# Shaping an antibody Fv against ParE

The target is the plasmid stabilization system protein ParE from Cruoricaptor ignavus. The site is an almost entirely helical surface that combines acidic side chains, a hydrophobic patch and exposed backbone where one helix ends and turns into the next.

Target sequence: MDFSWKSIIRPSAYLDIEEAADYYFAIEPKLARRFIISFHKTVEKILVNPLGYEIKFSGKIRTVLVKNFPYKIYFVVMDETVVILAVLHAKSLREKRFLDL

Starting Fv: VH: EVQLQQSGPELVKPGASVKMSCKASGYTFTSLYIHWNKQSHGKSLEWIGYIGSNPSNIGYNHKFKGKATLTVDKSSSTAYMDVRTLTSEDSAVYYCGRQVGTTIRYWGQGTTLTVSS VL: DVLMTQTPLSLPVSLGDQASISCRSSQTSPYDLIFLFFEWYLQKPGQSPKLLIYKASKRASGVPDRFSGSGSGTDFTLKISRVEAEDLGVYYCFQSFYEPSTFGGGTKLEIK

In silico complex, binder last:
């Protein structure tokens, strides 16, 4: 069995990334690129050992901060795939939807 | 209504420098980015750089670094571009544009620069 | 630098025709997100460029719905369902994700 982790980004998480990129572009154009690159690098780090991240919500959802940015990646591990559910500012109240345990 | 009024046409000799202006009206000149673009006759647009109302927020196309200098006077809501060591290759129409969101939403009328010996 | 390659360079049409203009970037971003910073501009003769489409597919305010944009990754398309005289001019694609921001070479939409 060939073993490697893969990632899938849900449509809602793509919208989160778009919102963050718009926000950073409005502050300074080059920050949007930096955010997306840091997001990518953080996902690559998740894929090394996704089960090594603590479950925080709903018995299955794990989080990690985007390197150098105040954003969290919310993900689950299913089969051999990391499913990215959301990308929210660390102070966002929208993560409360994951508290429904 | 946002308007960008650029300074008038310039006819200059090679080796000189020119400073052109872009005055914004219709909104407060705060938290704004002005982009500069060059269009040589019959050619495509070329992005020069941007400057924010906080002038430490500045970026240049590497092709224009050292050639063009962007500044801003917040009190007069005016952005400036200084182009130095002029050659005939600098002859072009230069546009300023105001960034809204991710786009260059509003464009000035252009400043025509002619460098002639 | 990201090269934006537009085709065709010239697009002769009859009024009422459908028109299609392509733009290809020489690279994309992680997760194919360059479309978020991809625009189409129209420059009519003697005028400044004007924003037509942003985020690859969204029409700017006041742009007629006969204009549509699409694309992702490196391949982007602008379509005009029924060309009108006011649509004539040079169309430029533009990306602002990578620095320097870069324009395509332009596509001239012209009669016949």
């Amino acid at each position: 069995m060939d073993f490697s982790w893969k990632s899938i980004i849900r449509p809602s998480a793509y919208l989160d990334i778009e919102e963050a990129a718009d926000y950073y572009f409005a502050i300074e154009p080059k920050l949007a690129r930096r955010f997306i690159i840091s997001f990518h690098k953080t996902v690559e780090k998740i894929l090394v050992n996704p089960l090594g991240y603590e479950i925080k919500f709903s018995g299955k959802i794990r989080t990690v901060l985007v390197k150098n940015f105040p954003y969290k990646i919310y993900f689950v591990v299913m089969d051999e795939t990391v499913v990215i559910l959301a990308v929210l500012h660390a102070k966002s109240l929208r993560e409360k939807r994951f508290l429904d345990l | 209504e946002v308007q960008l009024q650029q300074s008038g046409p310039e006819l200059v000799k090679p080796g000189a420098s020119v400073k052109m202006s872009c005055k914004a009206s219709g909104y407060t000149f705060t938290s704004l980015y002005i982009h500069w673009n060059k269009q040589s006759h019959g050619k495509s647009l070329e992005w020069i750089g941007y400057i924010g109302s906080n002038p430490s927020n500045i970026g240049y196309n590497h092709k224009f670094k050292g050639k063009a200098t962007l500044t801003v006077d917040k009190s007069s809501s005016t952005a400036y571009m200084d182009v130095r060591t002029l050659t005939s290759e600098d002859s072009a129409v230069y546009y300023c544009g105001r960034q809204v969101g991710t786009t260059i939403r509003y464009w000035g009328q252009g400043t025509t620069l002619t460098v002639s010996s | 630098d990201v090269l934006m390659t537009q085709t065709p360079l010239s697009l002769p049409v009859s009024l009422g025709d459908q028109a299609s203009i392509s733009c290809r970037s020489s690279q994309t971003s992680p997760y194919d997100l360059i479309f978020l910073f991809f625009e189409w501009y129209l420059q009519k003769p003697g005028q400044s460029p004007k924003l037509l489409i942003y985020k690859a597919s969204k029409r700017a305010s006041g742009v007629p719905d006969r204009f549509s944009g699409s694309g992702s990754g490196t391949d982007f398309t602008l379509k005009i369902s029924r060309v009108e005289a006011e649509d004539l001019g040079v169309y430029y694609c533009f990306q602002s994700f990578y620095e320097p921001s870069t324009f395509g070479g332009g596509t001239k939409l012209e009669i016949k």

Binder residues carry HC for the heavy chain or LC for the light chain, and unprefixed residues belong to ParE. Numbering is sequential along each chain and follows no antibody scheme. All structures and binding effects here, however plausible, are computed and not measured. Each variant is made from, and compared with, the best design so far, called the incumbent.

In the starting model, HC Y33 and HC Y50 sit against the turn around P29, while HC Q99 and HC T102 meet F25. LC L33, LC F37 and LC F97 gather around I36, and LC K55 pairs with the acidic E18 and D22.

## LC L36->E with LC F97->I

The predicted binding call for LC L36->E together with LC F97->I is a loss. In the incumbent, LC L36 in CDR-L1 rests against E18, and LC F97 in CDR-L3 covers R33 and I36. The variant cannot be placed reliably, so its contacts are unknown. Glutamate may repel E18, and isoleucine offers less surface than a ring, but the paired swaps do not separate these effects.

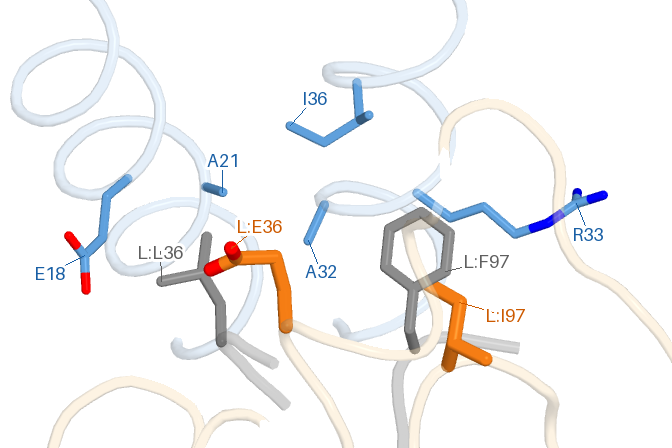
LC L36->E and LC F97->I near E18, R33 and I36, with old side chains gray, new ones orange and ParE residues blue. Dashes in these pictures mark polar contacts in a single prediction; the text follows the consensus of the predictions, so the two can differ.

## HC T102->L

HC T102->L is expected to weaken affinity for ParE. This CDR-H3 threonine lies against F25, and the leucine variant gives no trustworthy bound structure. More hydrophobic surface might seem attractive beside a phenylalanine, but the space may admit only a short side chain.

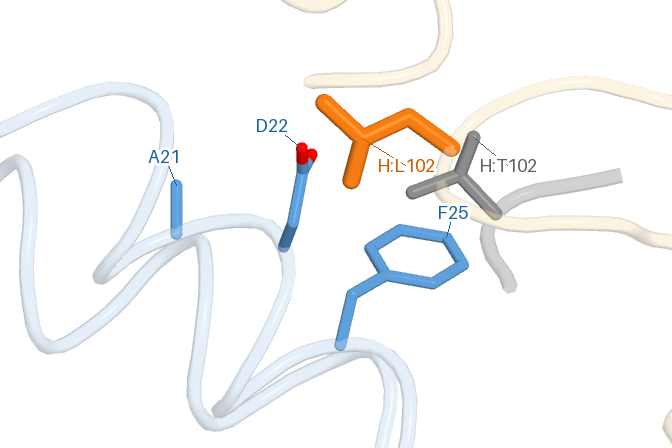
HC T102->L beside ParE's A21, D22 and F25.

## HC I58->V

For HC I58->V, the computed verdict is neutral for binding. The isoleucine, in CDR-H2, only grazes E28 and K30. Valine shows a backbone hydrogen bond to K30, with no evident benefit. Trimming this peripheral side chain seems to matter little, and the swap is not kept.

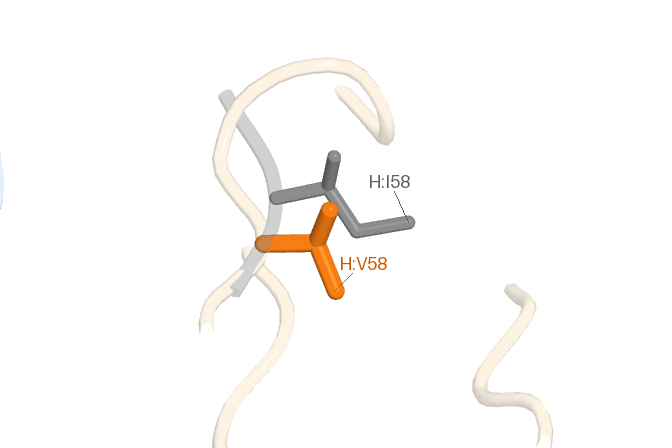
HC I58->V, with no ParE residue near enough to draw.

## LC L36->G

According to the prediction, the LC L36->G variant binds worse than the incumbent. Glycine removes the side chain that lies against E18, and the variant's placement is uncertain. Lost packing or a more flexible CDR-L1 could be responsible.

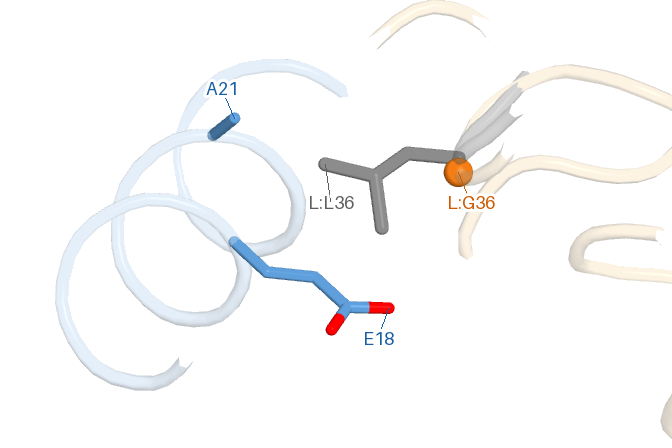
LC L36->G beside ParE's E18 and A21.

## LC Y98->I

LC Y98->I destabilizes the modelled complex. The CDR-L3 tyrosine leans on R33, and no dependable pose emerges with isoleucine. An aromatic face is a good partner for arginine, and a branched aliphatic group probably cannot replace it.

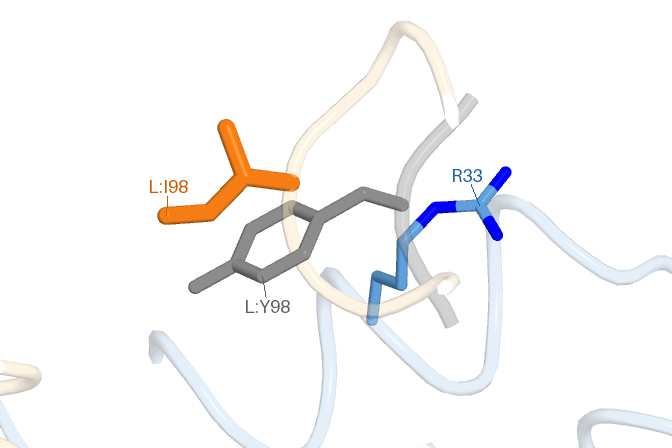
LC Y98->I next to ParE's R33.

## LC Y98->L

The computed call for LC Y98->L is a loss in binding. Leucine branches farther from the backbone than isoleucine, yet the bound arrangement is again uncertain. This suggests that the trouble beside R33 is the missing tyrosine more than the position of the branch.

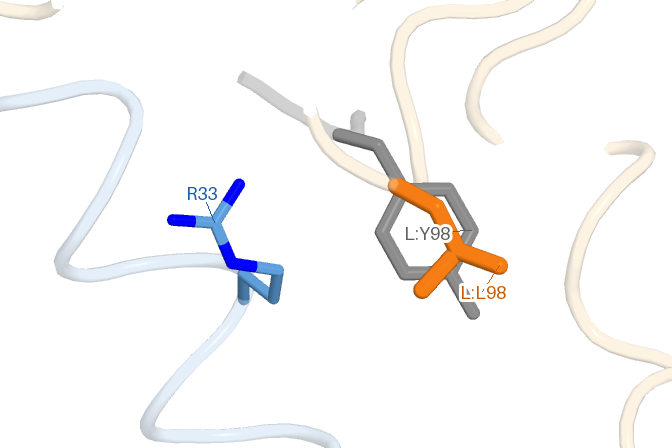
LC Y98->L next to ParE's R33.

## LC Y98->R

LC Y98->R weakens predicted affinity. The swap puts a positive charge where tyrosine meets R33, and the variant has no reliable pose. Repulsion may contribute, but the simplest reading of all three substitutions is that tyrosine helps seat the starting design, which remains the incumbent.

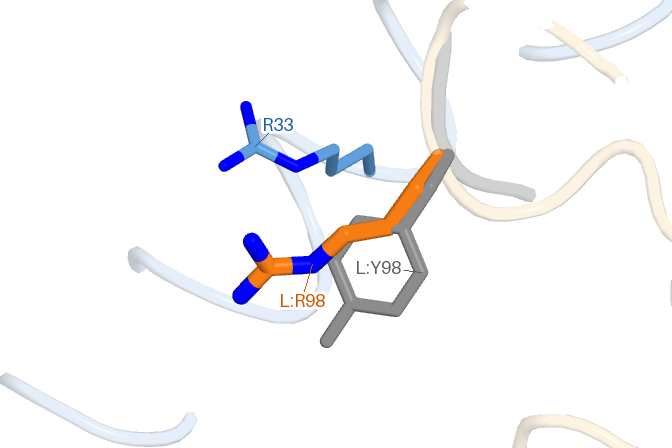
LC Y98->R near ParE's R33, with the variant laid onto the incumbent's pose.

## LC K55->R

The modelled verdict on LC K55->R is destabilizing for binding. This CDR-L2 lysine forms salt bridges with E18 and D22, whereas the arginine variant cannot be positioned with confidence. Since the charge is unchanged, arginine's longer reach and broader tip may fit poorly between these acids.

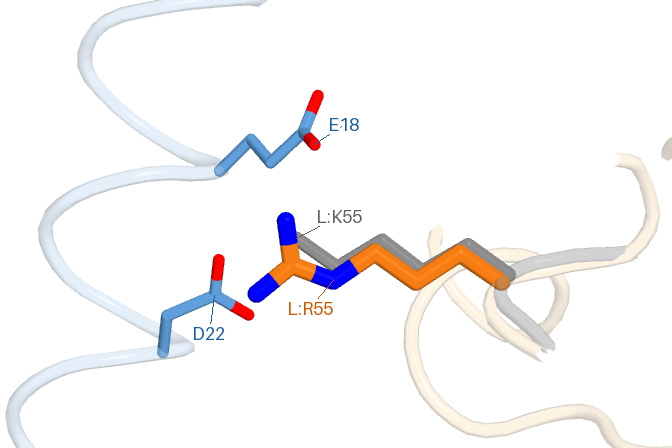
LC K55->R near ParE's E18 and D22, with the variant overlaid on the incumbent's pose.

## LC K58->R

The LC K58->R variant is predicted to bind better than the incumbent. Lysine at this CDR-L2 position hardly reaches E18, while arginine forms a salt bridge with it. The extra length probably closes a gap here, whereas LC K55 already reaches its partners. The swap is carried forward.

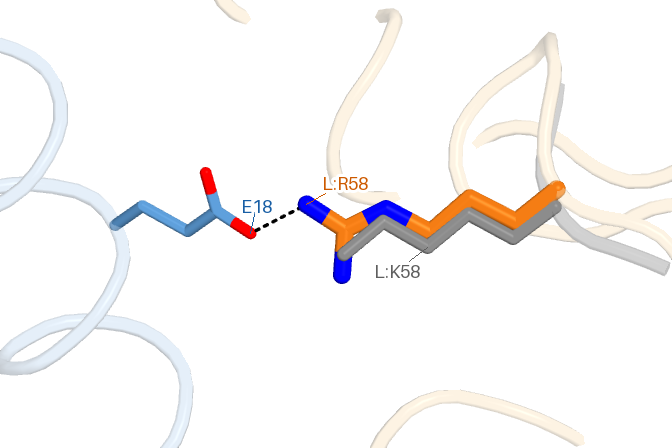
LC K58->R beside ParE's E18.

## LC D32->E

LC D32->E greatly stabilizes the predicted complex. The CDR-L1 aspartate has no persistent contact with ParE. Glutamate, one methylene longer, both hydrogen-bonds to Y14 and lies against it.

Other contacts shift too. LC Y31 trades I9 and F39 for I37, LC L33 picks up I17, LC P30 leaves H40, and HC S31 gains a hydrogen bond to the A26 backbone. The benefit may therefore reflect a resettled interface as well as the new bond to Y14. This variant becomes the incumbent.

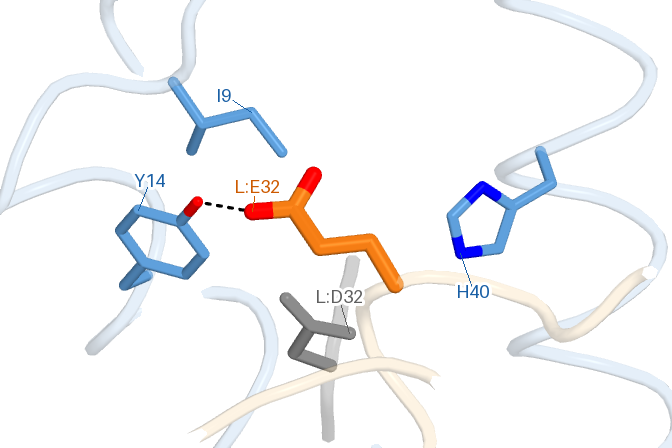
LC D32->E among ParE's I9, Y14 and H40.

## LC L36->H

The predicted binding call for LC L36->H is a large loss. Histidine keeps leucine's contact with E18 and adds packing and a hydrogen bond to D22, while CDR-H2 gains contacts at E28 and K30. However, the hydrogen bonds from LC E32 to Y14 and HC S31 to A26 disappear, and LC Y31 leaves I37. A polar ring may pull the Fv into a poorer position, so new contacts need not mean progress.

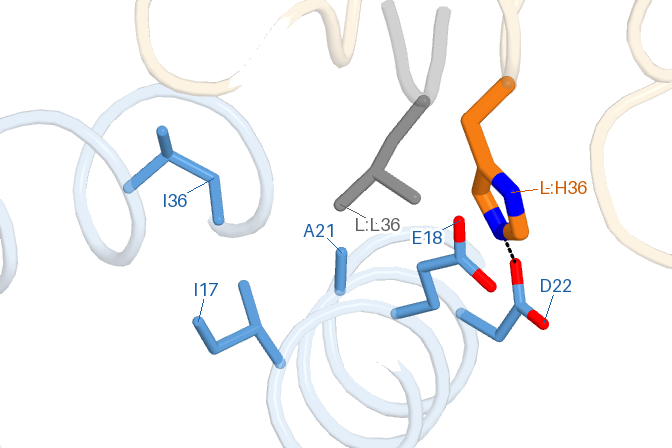
LC L36->H with ParE's I17, E18, A21, D22 and I36.

## LC Y31->E

LC Y31->E is expected to weaken affinity sharply. The CDR-L1 tyrosine spans I37 and H40, but glutamate engages only H40, adding a hydrogen bond there. LC F97 also loses I37, and HC S31 loses its bond to A26. LC K55 regains its salt bridge to E18, which apparently does not compensate for uncovering the hydrophobic I37.

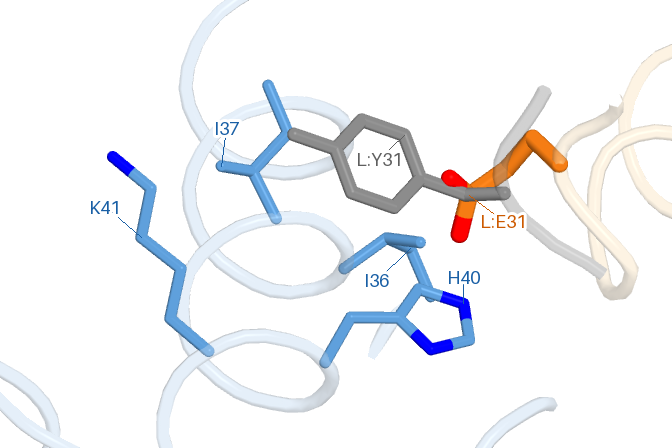
LC Y31->E facing ParE's I36, I37, H40 and K41.

## LC Y31->N

For LC Y31->N, the computed verdict is strongly destabilizing. Asparagine likewise keeps H40 and gives up I37, and LC K55 again bridges to E18. Because a neutral replacement also fares badly, loss of the broad ring is a likelier explanation than charge.

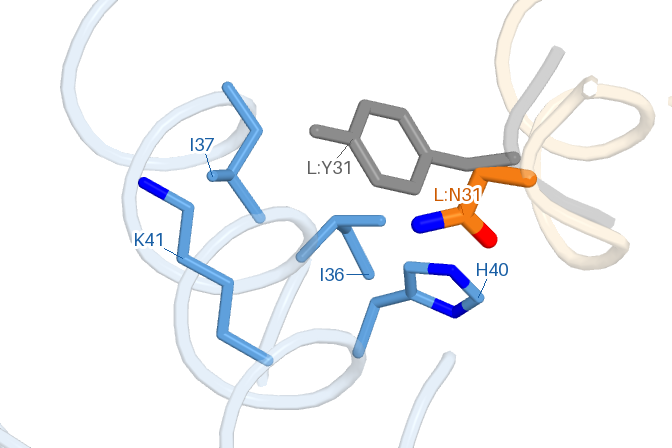
LC Y31->N facing ParE's I36, I37, H40 and K41.

## HC Y33->I with HC G101->K

According to the prediction, combining HC Y33->I and HC G101->K gives better binding than the incumbent. The CDR-H1 tyrosine hydrogen-bonds to the I27 backbone and rests on P29, whereas isoleucine only brushes F25 and A26. HC S31 also loses its bond to A26.

In CDR-H3, lysine settles against D22, where glycine only skims D22 and F25. A positive side chain plausibly suits this acidic neighborhood, although no salt bridge is modelled for it. Neither swap is tested alone, so neither can take the credit, and both are carried forward.

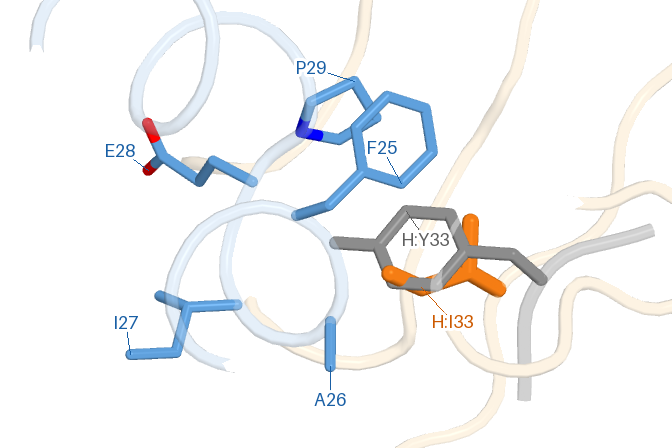
HC Y33->I beside ParE's F25 through P29.

## LC F38->L

LC F38->L greatly destabilizes the modelled complex. Neither side chain at this CDR-L1 position makes a lasting contact with ParE, so direct contacts do not explain the result. Elsewhere, LC E32 loses its bond to Y14, LC F97 leaves R33, HC T102 replaces HC K101 against D22, and LC K55 bridges to E18. The phenylalanine may support the binding loops from within the Fv.

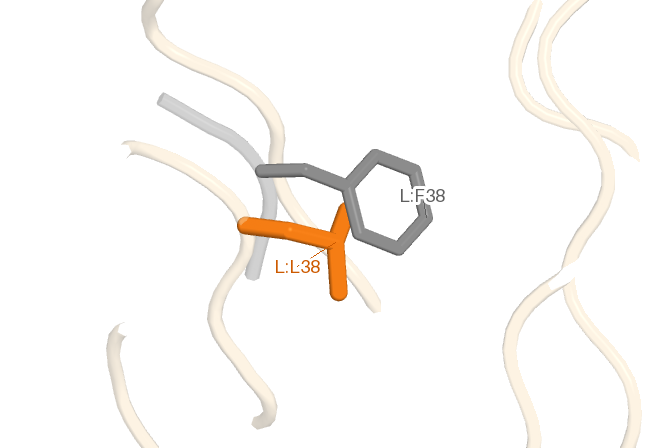
LC F38->L, with no ParE residue near enough to draw.

## HC G52->K

The computed binding call for HC G52->K is a gain. The CDR-H2 glycine makes no consistent contact, while lysine hydrogen-bonds to the backbone of A26 and I27. Carbonyls at a helix end often lack partners and suit a positive donor. That benefit seems to outweigh the lost hydrogen bond from HC Q99 to the F25 backbone, and the swap is kept.

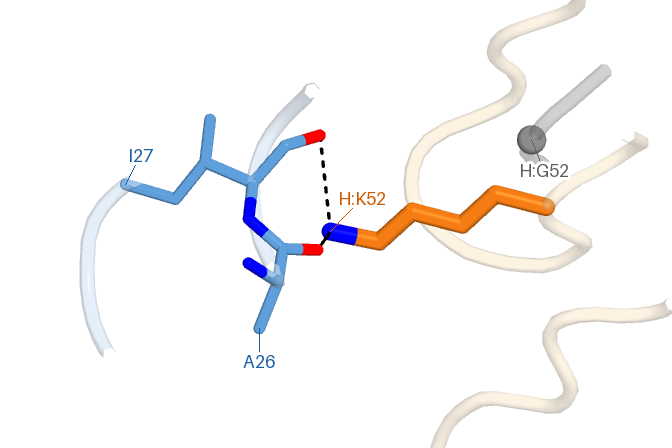
HC G52->K beside ParE's A26 and I27.

## LC F97->L

LC F97->L markedly weakens predicted affinity. Phenylalanine here covers R33, I36 and I37, and leucine falls short of I37. LC F37 gains A21, but HC K101 leaves D22 and LC E32 loses its bond to Y14. As at LC Y31, a wide ring appears to be needed to cover this helix face.

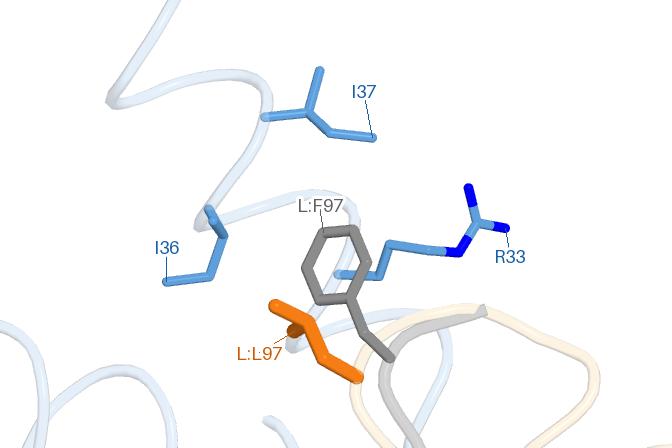
LC F97->L against ParE's R33, I36 and I37.

## LC F37->W

The modelled verdict on LC F37->W is strongly destabilizing. This CDR-L1 phenylalanine nestles among F25, A32 and I36. Tryptophan keeps F25 and I36 but exchanges A32 for A21. LC S96 comes off F25 and HC K101 off D22, while LC K55 bridges to E18. The larger ring probably overfills the space and displaces its neighbors.

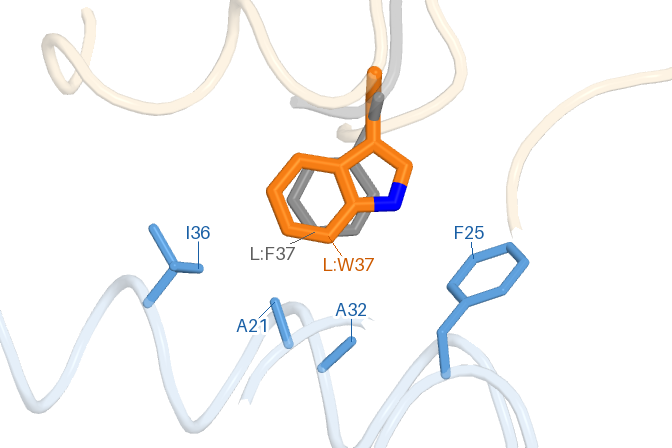
LC F37->W among ParE's A21, F25, A32 and I36.

## The resulting design

The best design carries LC K58->R, LC D32->E, HC Y33->I, HC G101->K and HC G52->K. It is predicted to bind far better than the start, and its interface is modelled with confidence.

Final Fv: VH: EVQLQQSGPELVKPGASVKMSCKASGYTFTSLIIHWNKQSHGKSLEWIGYIKSNPSNIGYNHKFKGKATLTVDKSSSTAYMDVRTLTSEDSAVYYCGRQVKTTIRYWGQGTTLTVSS VL: DVLMTQTPLSLPVSLGDQASISCRSSQTSPYELIFLFFEWYLQKPGQSPKLLIYKASRRASGVPDRFSGSGSGTDFTLKISRVEAEDLGVYYCFQSFYEPSTFGGGTKLEIK

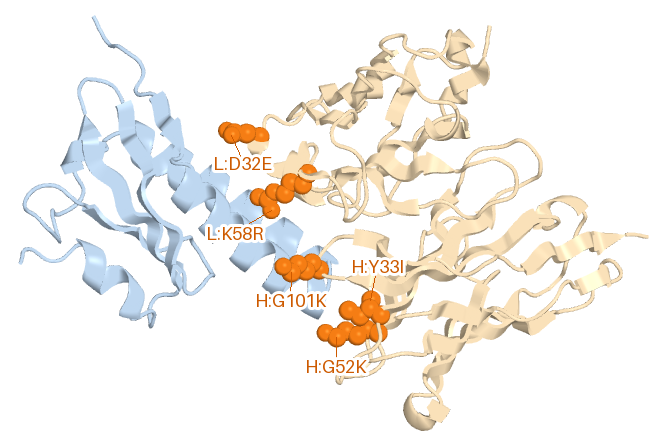
The whole final complex, with ParE pale blue, the Fv pale orange and side chains that differ from the start as orange spheres.

## What ParE wants from a binder

The predictions favor a core of well-fitted aromatic rings: LC F37 among F25, A32 and I36, LC F97 across R33, I36 and I37, and LC Y31 over I37 and H40. LC L33 and LC L36 add aliphatic packing, and a compact HC T102 sits beside F25.

Around that core, they favor polar side chains of matching reach. These are glutamate at LC 32 for Y14, arginine at LC 58 for E18, lysine at LC 55 for D22, and lysine at HC 52 for the backbone of A26 and I27. HC I33 and HC K101 are supported only as a pair.

They disfavor replacing the core rings with smaller side chains, enlarging LC F37 or HC T102, putting glycine or a polar residue at LC 36, and treating lysine and arginine as interchangeable. They also favor keeping LC F38 and LC Y98, although neither is among the final interface contacts and the tyrosine is tested only in the starting design.